Mutational series of a minibinder against a YhcH/YjgK/YiaL family protein

The target was a YhcH/YjgK/YiaL family protein from the PVC group of bacteria, possibly a single domain of it. Its site comprised β-strands and adjoining loops, with hydrophobic side chains interspersed among many charged ones.

Target sequence: MILDTLENSARYESLNSRFAKAFAYLRTVDGTQPLGRFDLDGDHCFALVQTYDTKPMEKAKFEAHRKYIDVQFIYSGRETILWAPLVAMQEETMAYNEEKEAALWKLIPDVTPLHLSGGHFAILYPQDAHAPCIEWDKPEQVFKVVIKVAVE

Starting binder, 90 residues: SIVEIVRRAFEKQNGEWAKEAAPTTEKIAAASDEHMDIISGGKKFSPDEEARWKQLDGELAVLRQQRAPVRDKMEVLDQAFKAFLRAAAQ

Modelled complex:
């Protein structure tokens, strides 16, 4: 798991052959992007442009992916992403589903809160279980871009 | 202490406004969960999924507009309280 600001993103571009493309796209985000999916390299690298209100912690759902790395970038608003290693997950609520490309678990007691605001990103690998869209202290509208980068 | 008196007043008012907004906040949370679930996973929308996604987008806009007056008051109160704490800390 990596948490940093977009200004520092160049230091991570050597970690995956498609990260340079992912961060180049994120540097163009100005809040005017239409919502939906946008391919950067077909199914190997694509952006999901999203907006939503953050939710309270008791509604958290942990998820993990198998085929993709998440680069979750907050353009505006404040969000908590709860983090734990995949091996710490206990009660599975949805077995890995190919269409959703995710498995789900209930919230566990021992988590690391990642506090993101505008300009912040998290890189979440398949071993990084995470519960996104959590409020800091109150519901807040977030403009987020998630880049899905195929695992190599 | 004056700091504790001000803190209790802030917490009381903030709590009252949060309770006033709670029904709309619950509706926003439910609609937002479905809205996000439709886009997640990266699959292409069916026509029915696209229609439902757009409907939720419109519903969220209306609900957020309904909540805005209370949310704006809560934000002003929060900023005033944070400014008070900074001044009290010197």
């Amino acid at each position: 798991m990596i948490l940093d600001t977009l200004e520092n993103s160049a230091r991570y571009e050597s970690l995956n052959s498609r990260f340079a493309k992912a961060f180049a796209y994120l540097r163009t985000v100005d809040g005017t992007q239409p919502l939906g999916r946008f391919d950067l390299d077909g199914d190997h690298c694509f952006a999901l442009v999203q907006t939503y209100d953050t939710k309270p912690m008791e509604k958290a759902k942990f998820e993990a992916h198998r085929k993709y790395i998440d680069v979750q970038f907050i353009y505006s608003g404040r969000e908590t992403i709860l983090w734990a290693p995949l091996v710490a997950m206990q009660e599975e609520t949805m077995a890995y589903n190919e269409e959703k490309e995710a498995a789900l678990w209930k919230l566990i007691p021992d988590v690391t809160p990642l506090h993101l605001s505008g300009g912040h990103f998290a890189i979440l690998y398949p071993q990084d279980a995470h519960a996104p869209c959590i409020e800091w202290d109150k519901p807040e509208q977030v403009f987020k871009v998630v880049i899905k980068v195929a695992v190599e | 202490s004056i700091v504790e008196i001000v803190r209790r007043a802030f917490e009381k008012q903030n709590g009252e406004w949060a309770k006033e907004a709670a029904p709309t906040t619950e509706k926003i949370a439910a609609a937002s969960d479905e809205h996000m679930d439709i886009i997640s996973g990266g699959k292409k929308f069916s026509p029915d999924e696209e229609a439902r996604w757009k409907q939720l987008d419109g519903e969220l806009a209306v609900l957020r507009q309904q909540r805005a007056p209370v949310r704006d008051k809560m934000e002003v109160l929060d900023q005033a309280f944070k400014a008070f704490l900074r001044a009290a800390a010197q």

All structures and binding effects described here were computed, and none was measured. Each candidate was made from, and compared with, the best design up to that point, termed the reference. Target residues are labelled as such; all others belong to the binder.

1. Mutation p.Glu75Gln, in helix 2, was predicted to be neutral and was not retained. Glu75 had formed a salt bridge with target Lys138, whereas the uncharged amide found no stable partner. That ion pair appeared dispensable in this background.

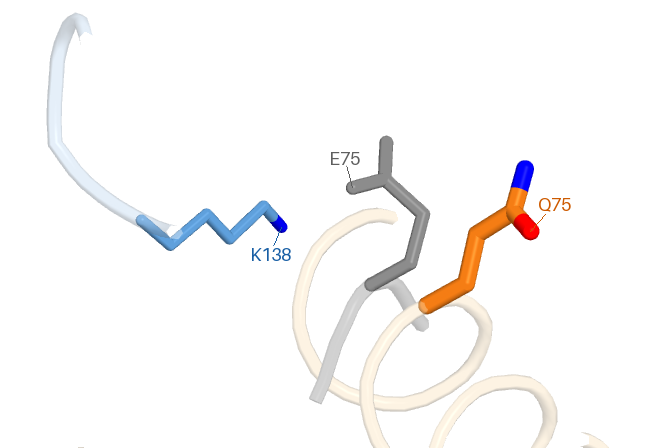
Mutation p.Glu75Gln beside target Lys138, with the old side chain in gray, the new one in orange and the target in blue. These views use one predicted model apiece and draw its polar contacts as dashes; the text counts only contacts that most of the models share.

2. With p.Arg71Trp, in helix 2, predicted binding was much stronger, and this candidate became the reference. Arginine had only grazed target Pro139; tryptophan lay against target Pro139 and Glu140, while Asp78 gained contact with target Lys138. A flat indole stacks well on a proline ring, which plausibly explained the gain.

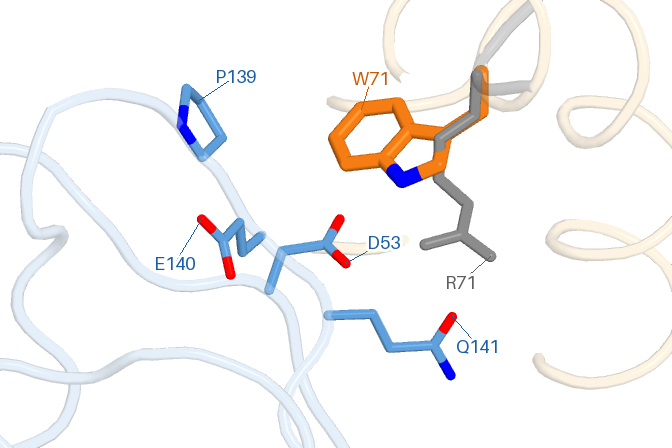
Mutation p.Arg71Trp with target Asp53, Pro139, Glu140 and Gln141, the old binder superposed on the new pose.

3. The helix 1 candidate p.Met36Gln + p.Ile39His was far inferior by the score. Gln36 still met target Tyr52, and His39 kept contact with target Leu48 while hydrogen-bonding to the backbone of target Gly36. However, Trp71 parted from target Glu140, and Asp78 from target Lys138. Burying polar groups in place of hydrophobic ones may have been costly, although neither mutation was tested alone.

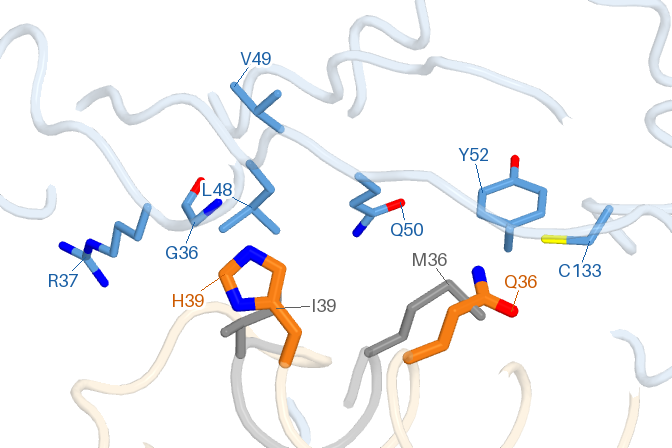
Mutations p.Met36Gln + p.Ile39His with target residues including Gly36, Leu48, Gln50 and Tyr52.

4. In the loop between helices 1 and 2, p.Gly42Pro left predicted binding essentially unchanged and was not kept. Proline preserved the backbone hydrogen bond to target Arg37 and added packing against target Phe46, Tyr68 and Glu101, while Trp71 lost target Glu140. The extra contacts brought no net benefit.

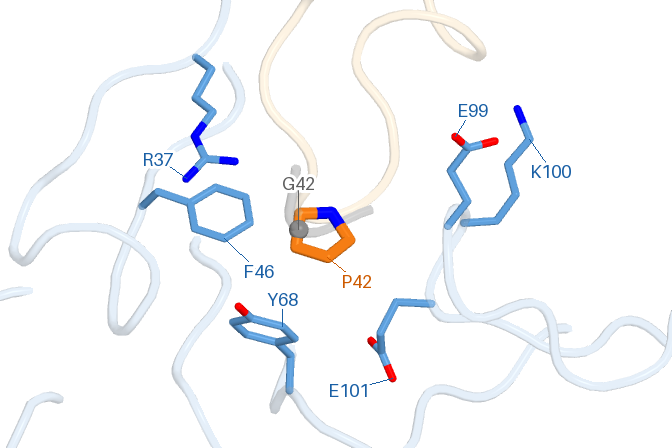
Mutation p.Gly42Pro with target residues including Arg37, Phe46, Tyr68 and Glu101.

5. Candidate p.Ser32Ile, in helix 1, was expected to be a weaker binder. Serine had lightly brushed target Thr51 and Tyr52; isoleucine rested against that tyrosine, and Met36 gained target Gln50. These added contacts did not explain the decline.

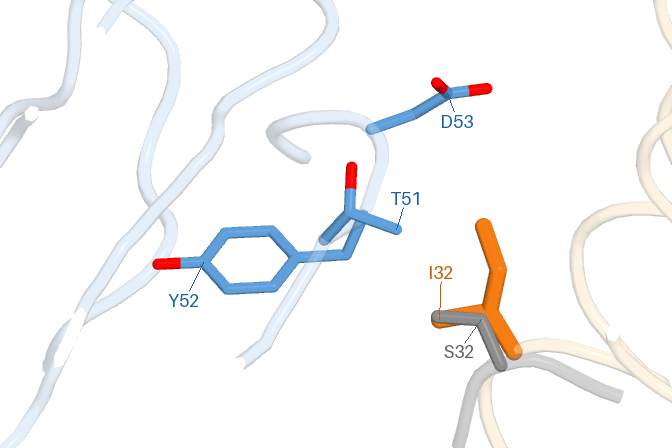
Mutation p.Ser32Ile with target Thr51, Tyr52 and Asp53.

6. Mutation p.Met36Phe was predicted to be strongly deleterious. Methionine had packed against target Tyr52, and the ring also reached target Gln50 and Cys133. Other helix 1 residues gained contacts, but Asp37 lost its salt bridge to target Lys100. The rigid ring may have shifted the helix where flexible methionine had fitted.

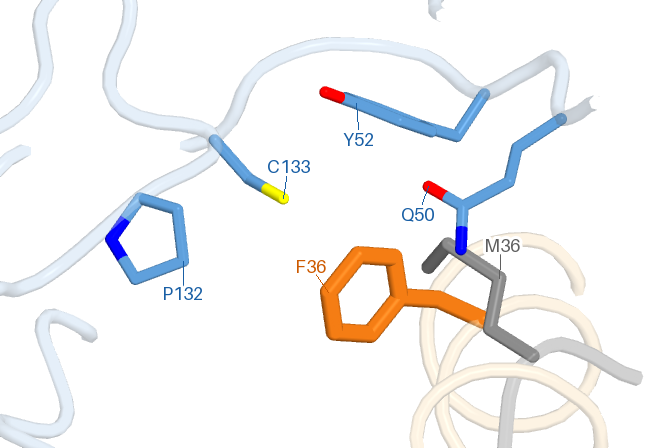
Mutation p.Met36Phe with target Gln50, Tyr52, Pro132 and Cys133.

7. Candidate p.Lys43Gly + p.Trp53Phe was about equal by the score, so the reference stood. In the loop, glycine gave up the salt bridge from Lys43 to target Glu99. In helix 2, phenylalanine covered target Leu35 and Gly36 as tryptophan had. New packing of His35 on target Leu35 and Ile39 on target Gln50 may have offset any loss.

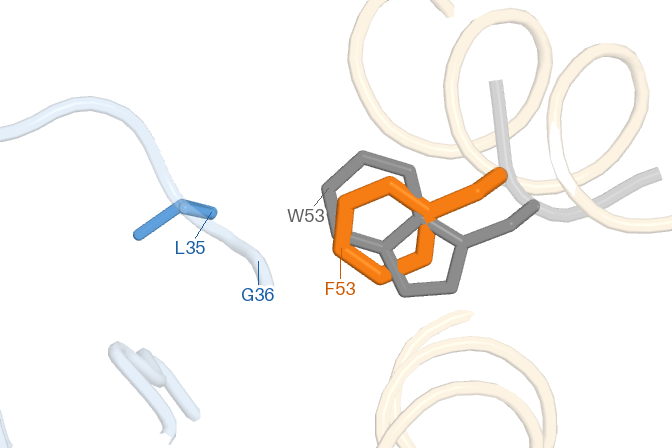
Mutation p.Trp53Phe with target Leu35 and Gly36.

8. Candidate p.Asp37Tyr + p.Arg64Lys was predicted to bind much more weakly. In helix 1, Tyr37 replaced the salt bridge to target Lys100 with packing and a backbone hydrogen bond. In helix 2, Lys64, like arginine, only skimmed target Thr51, Tyr52 and Gln141, and Trp71 lost target Glu140. The missing charge pair was a plausible cause, but was not isolated.

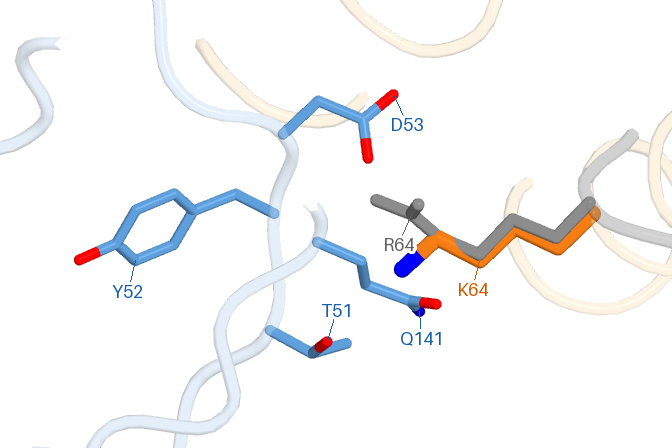
Mutation p.Arg64Lys with target Thr51, Tyr52, Asp53 and Gln141.

9. For p.Lys43Asn + p.Glu75Gln, predicted binding was much weaker. Position 43 lost its salt bridge to target Glu99, the bridge from position 75 to target Lys138 became a hydrogen bond, and Asp37 no longer paired with target Lys100. The first two bridges had been removed separately without net penalty in candidates 7 and 1, suggesting a cumulative cost or one specific to asparagine.

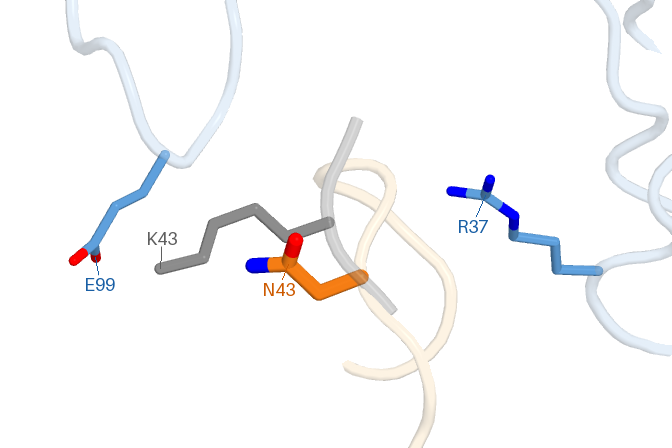
Mutation p.Lys43Asn with target Arg37 and Glu99.

10. Mutation p.His35Ile, in helix 1, gave a candidate far inferior by the score. Histidine had made marginal contact with target Leu35, and isoleucine held none. Ile28 and Ser32 engaged target Asp53, while contacts with target Lys100, Lys138 and Glu140 were lost. The β-branched residue may have altered how the whole binder was seated.

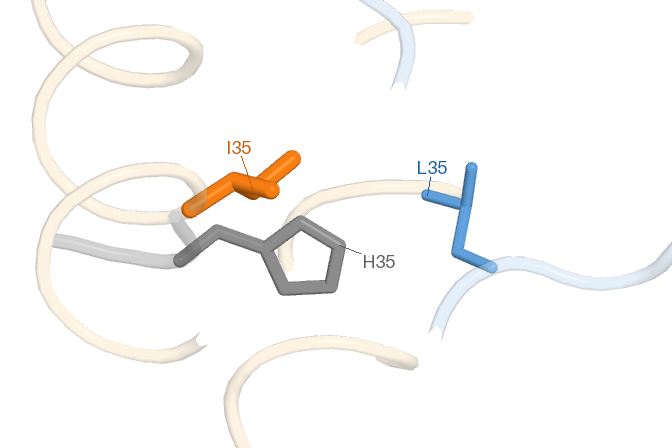
Mutation p.His35Ile with target Leu35.

11. The loop candidate p.Lys44Arg was predicted to bind much more tightly and became the reference. Lysine had paired with target Asp39 alone; arginine bridged target Asp39 and Asp43, despite the nearby positive charge of target Arg37. Its broad guanidinium group probably suited the two carboxylates. Elsewhere, Ile39 exchanged target Leu48 for target Arg37, Trp71 reached target Asp53, and Glu75 paired with target Arg78.

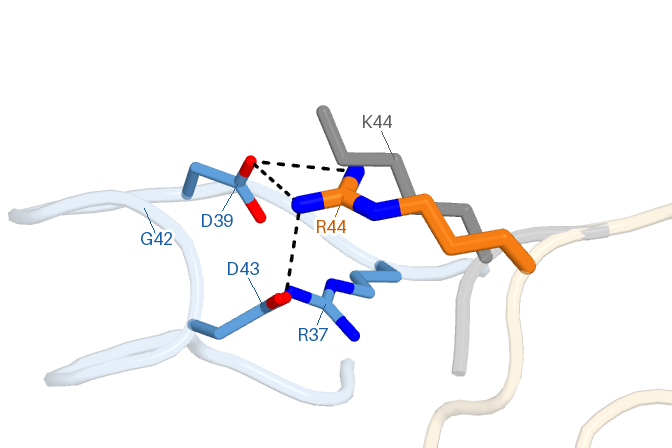
Mutation p.Lys44Arg with target Arg37, Asp39, Gly42 and Asp43.

12. Mutation p.Arg44Gln was predicted to be highly deleterious. Glutamine stayed near target Asp39 and Asp43 but formed neither salt bridge, and Ile39 lost target Gly36 and Arg37. Polarity without charge was apparently insufficient here.

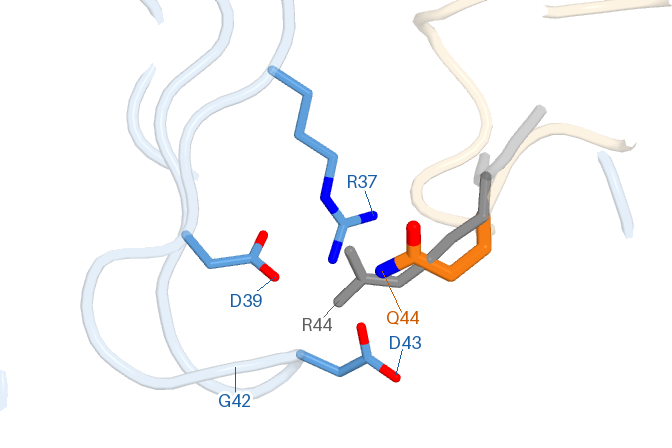
Mutation p.Arg44Gln with target Arg37, Asp39, Gly42 and Asp43.

13. Candidate p.Arg44Met was expected to be a far weaker binder. Methionine lost both aspartate bridges and made no lasting target contact, and Lys43 lost its bridge to target Glu99. A long side chain evidently could not substitute for the positive charge either.

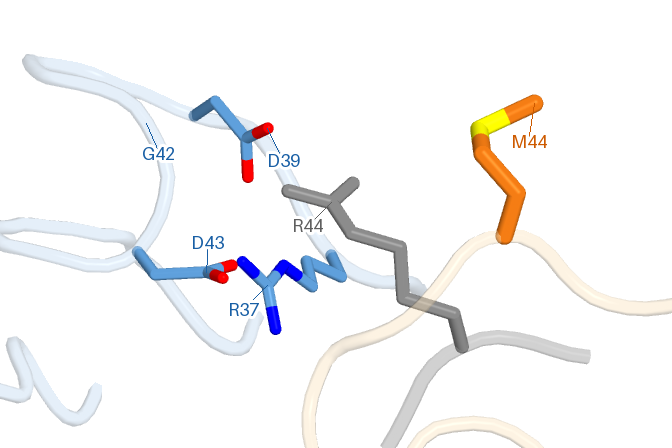
Mutation p.Arg44Met with target Arg37, Asp39, Gly42 and Asp43.

14. The helix 2 candidate p.Trp53Val + p.Arg64Tyr was superior by the score, and both mutations were carried forward. Valine largely withdrew from target Leu35 and Gly36, while His35 settled against target Leu35 and Gln50. Arg64 had hydrogen-bonded to the backbone of target Thr51; Tyr64 instead bonded to the backbone and side chain of target Asp53 and packed against it and target Gln141. Either the tyrosine contacts or repacking around the smaller valine could have been responsible.

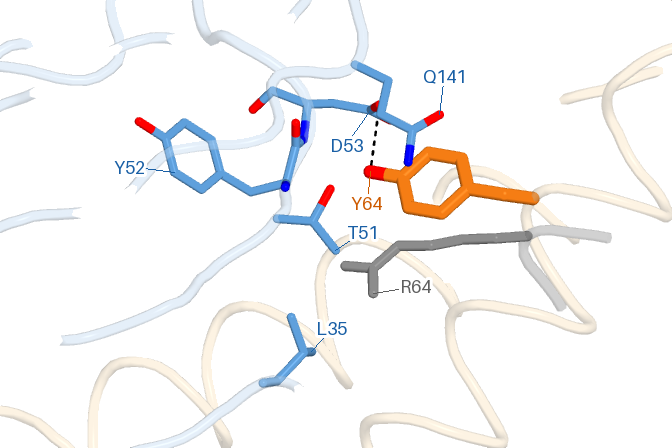
Mutation p.Arg64Tyr with target Leu35, Thr51, Tyr52, Asp53 and Gln141.

15. In helix 1, p.Thr25Lys + p.Ile28Glu was predicted to be strongly deleterious. Both original residues had lain at the edge of contact with target Asp53. The mutant complex could not be modelled reliably, so repulsion between Glu28 and that aspartate remained conjecture.

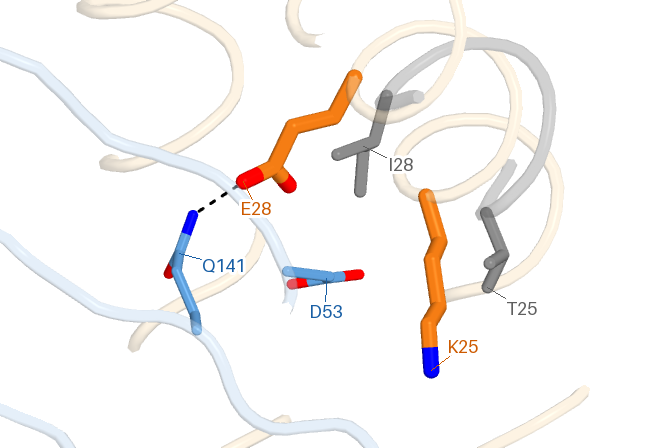
Mutations p.Thr25Lys + p.Ile28Glu with target Asp53 and Gln141.

16. Mutation p.Asp78Tyr, in helix 2, was predicted to be neutral and was not adopted. Tyrosine kept contact with target Lys138, removed a negative charge beside target Asp137, and hydrogen-bonded to target Arg78 and Asp137. These gains were perhaps cancelled as Lys82 lost its bridge to target Asp137 and Glu75 approached the like-charged target Glu140.

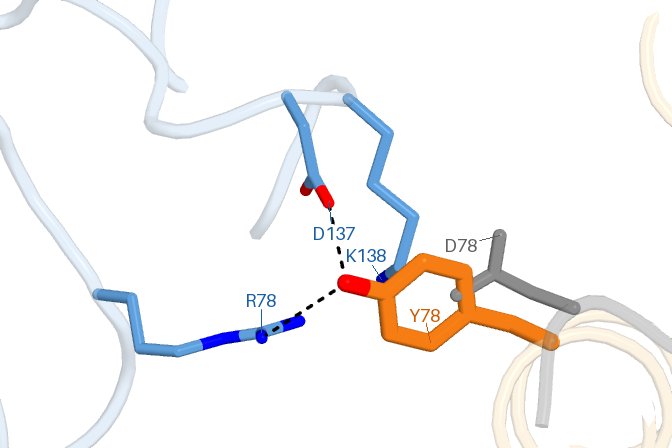
Mutation p.Asp78Tyr with target Arg78, Asp137 and Lys138.

17. With p.Asp33Glu, in helix 1, predicted binding was about the same, and the reference was retained. Neither acidic side chain engaged the target persistently, consistent with a position outside the interface.

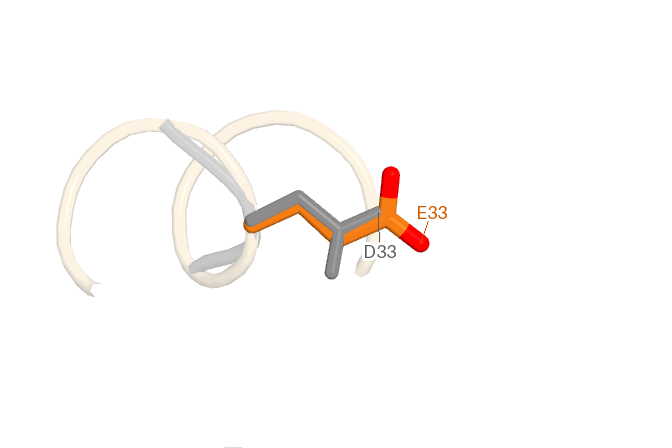
Mutation p.Asp33Glu, with no target residue near enough to be drawn.

18. Candidate p.His35Leu was comparable by the score and was not kept. Leucine packed against target Leu35 and Gln50, as histidine now did. It may have suited the helix better than the isoleucine of candidate 10, although the backgrounds differed.

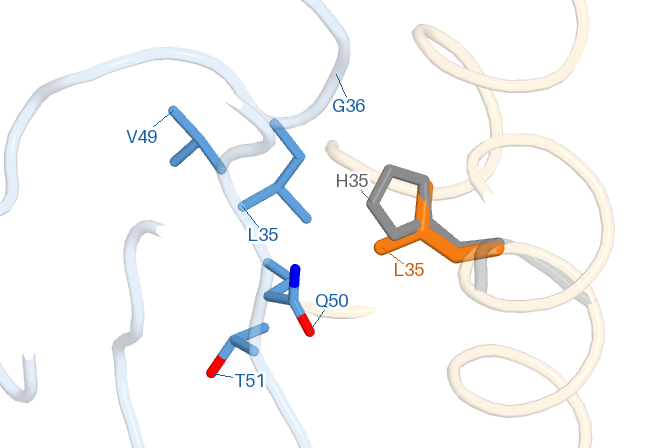
Mutation p.His35Leu with target Leu35, Gly36, Val49, Gln50 and Thr51.

The best design overall was candidate 14, carrying p.Lys44Arg + p.Trp53Val + p.Arg64Tyr + p.Arg71Trp. It was predicted to bind much more tightly than the starting binder, and its interface was modelled with confidence.

Final sequence: SIVEIVRRAFEKQNGEWAKEAAPTTEKIAAASDEHMDIISGGKRFSPDEEARVKQLDGELAVLYQQRAPVWDKMEVLDQAFKAFLRAAAQ

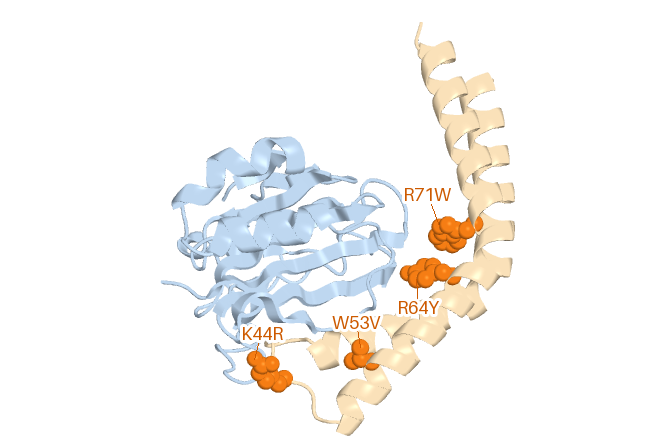
The final complex, with the target in pale blue, the binder in pale orange and side chains differing from the start as orange spheres.

Against this target, the predictions most clearly favored arginine at binder position 44, spanning target Asp39 and Asp43, and tryptophan at 71, against target Pro139. Tyrosine at 64, hydrogen-bonded to target Asp53, was favored jointly with valine at 53. In helix 1, they favored a small serine at 32 and the aliphatic Met36 and Ile39 over target Leu48, Gln50 and Tyr52, with histidine or leucine at 35. Salt bridges from Lys43, Arg67, Glu75 and Lys82 reached target Glu99, Asp53, Lys138 and Asp137, respectively.

The predictions disfavored uncharged residues at 44, isoleucine at 32 or 35, phenylalanine at 36, polar residues at 36 and 39 together, and the pairs Lys25 with Glu28, Tyr37 with Lys64, and Asn43 with Gln75. Loss of the bridge from Asp37 to target Lys100 accompanied several large declines, although the final design held that lysine through Ser40 and Gly41 instead. Matching the local charge and shape appeared to matter more for predicted binding than simply adding contacts.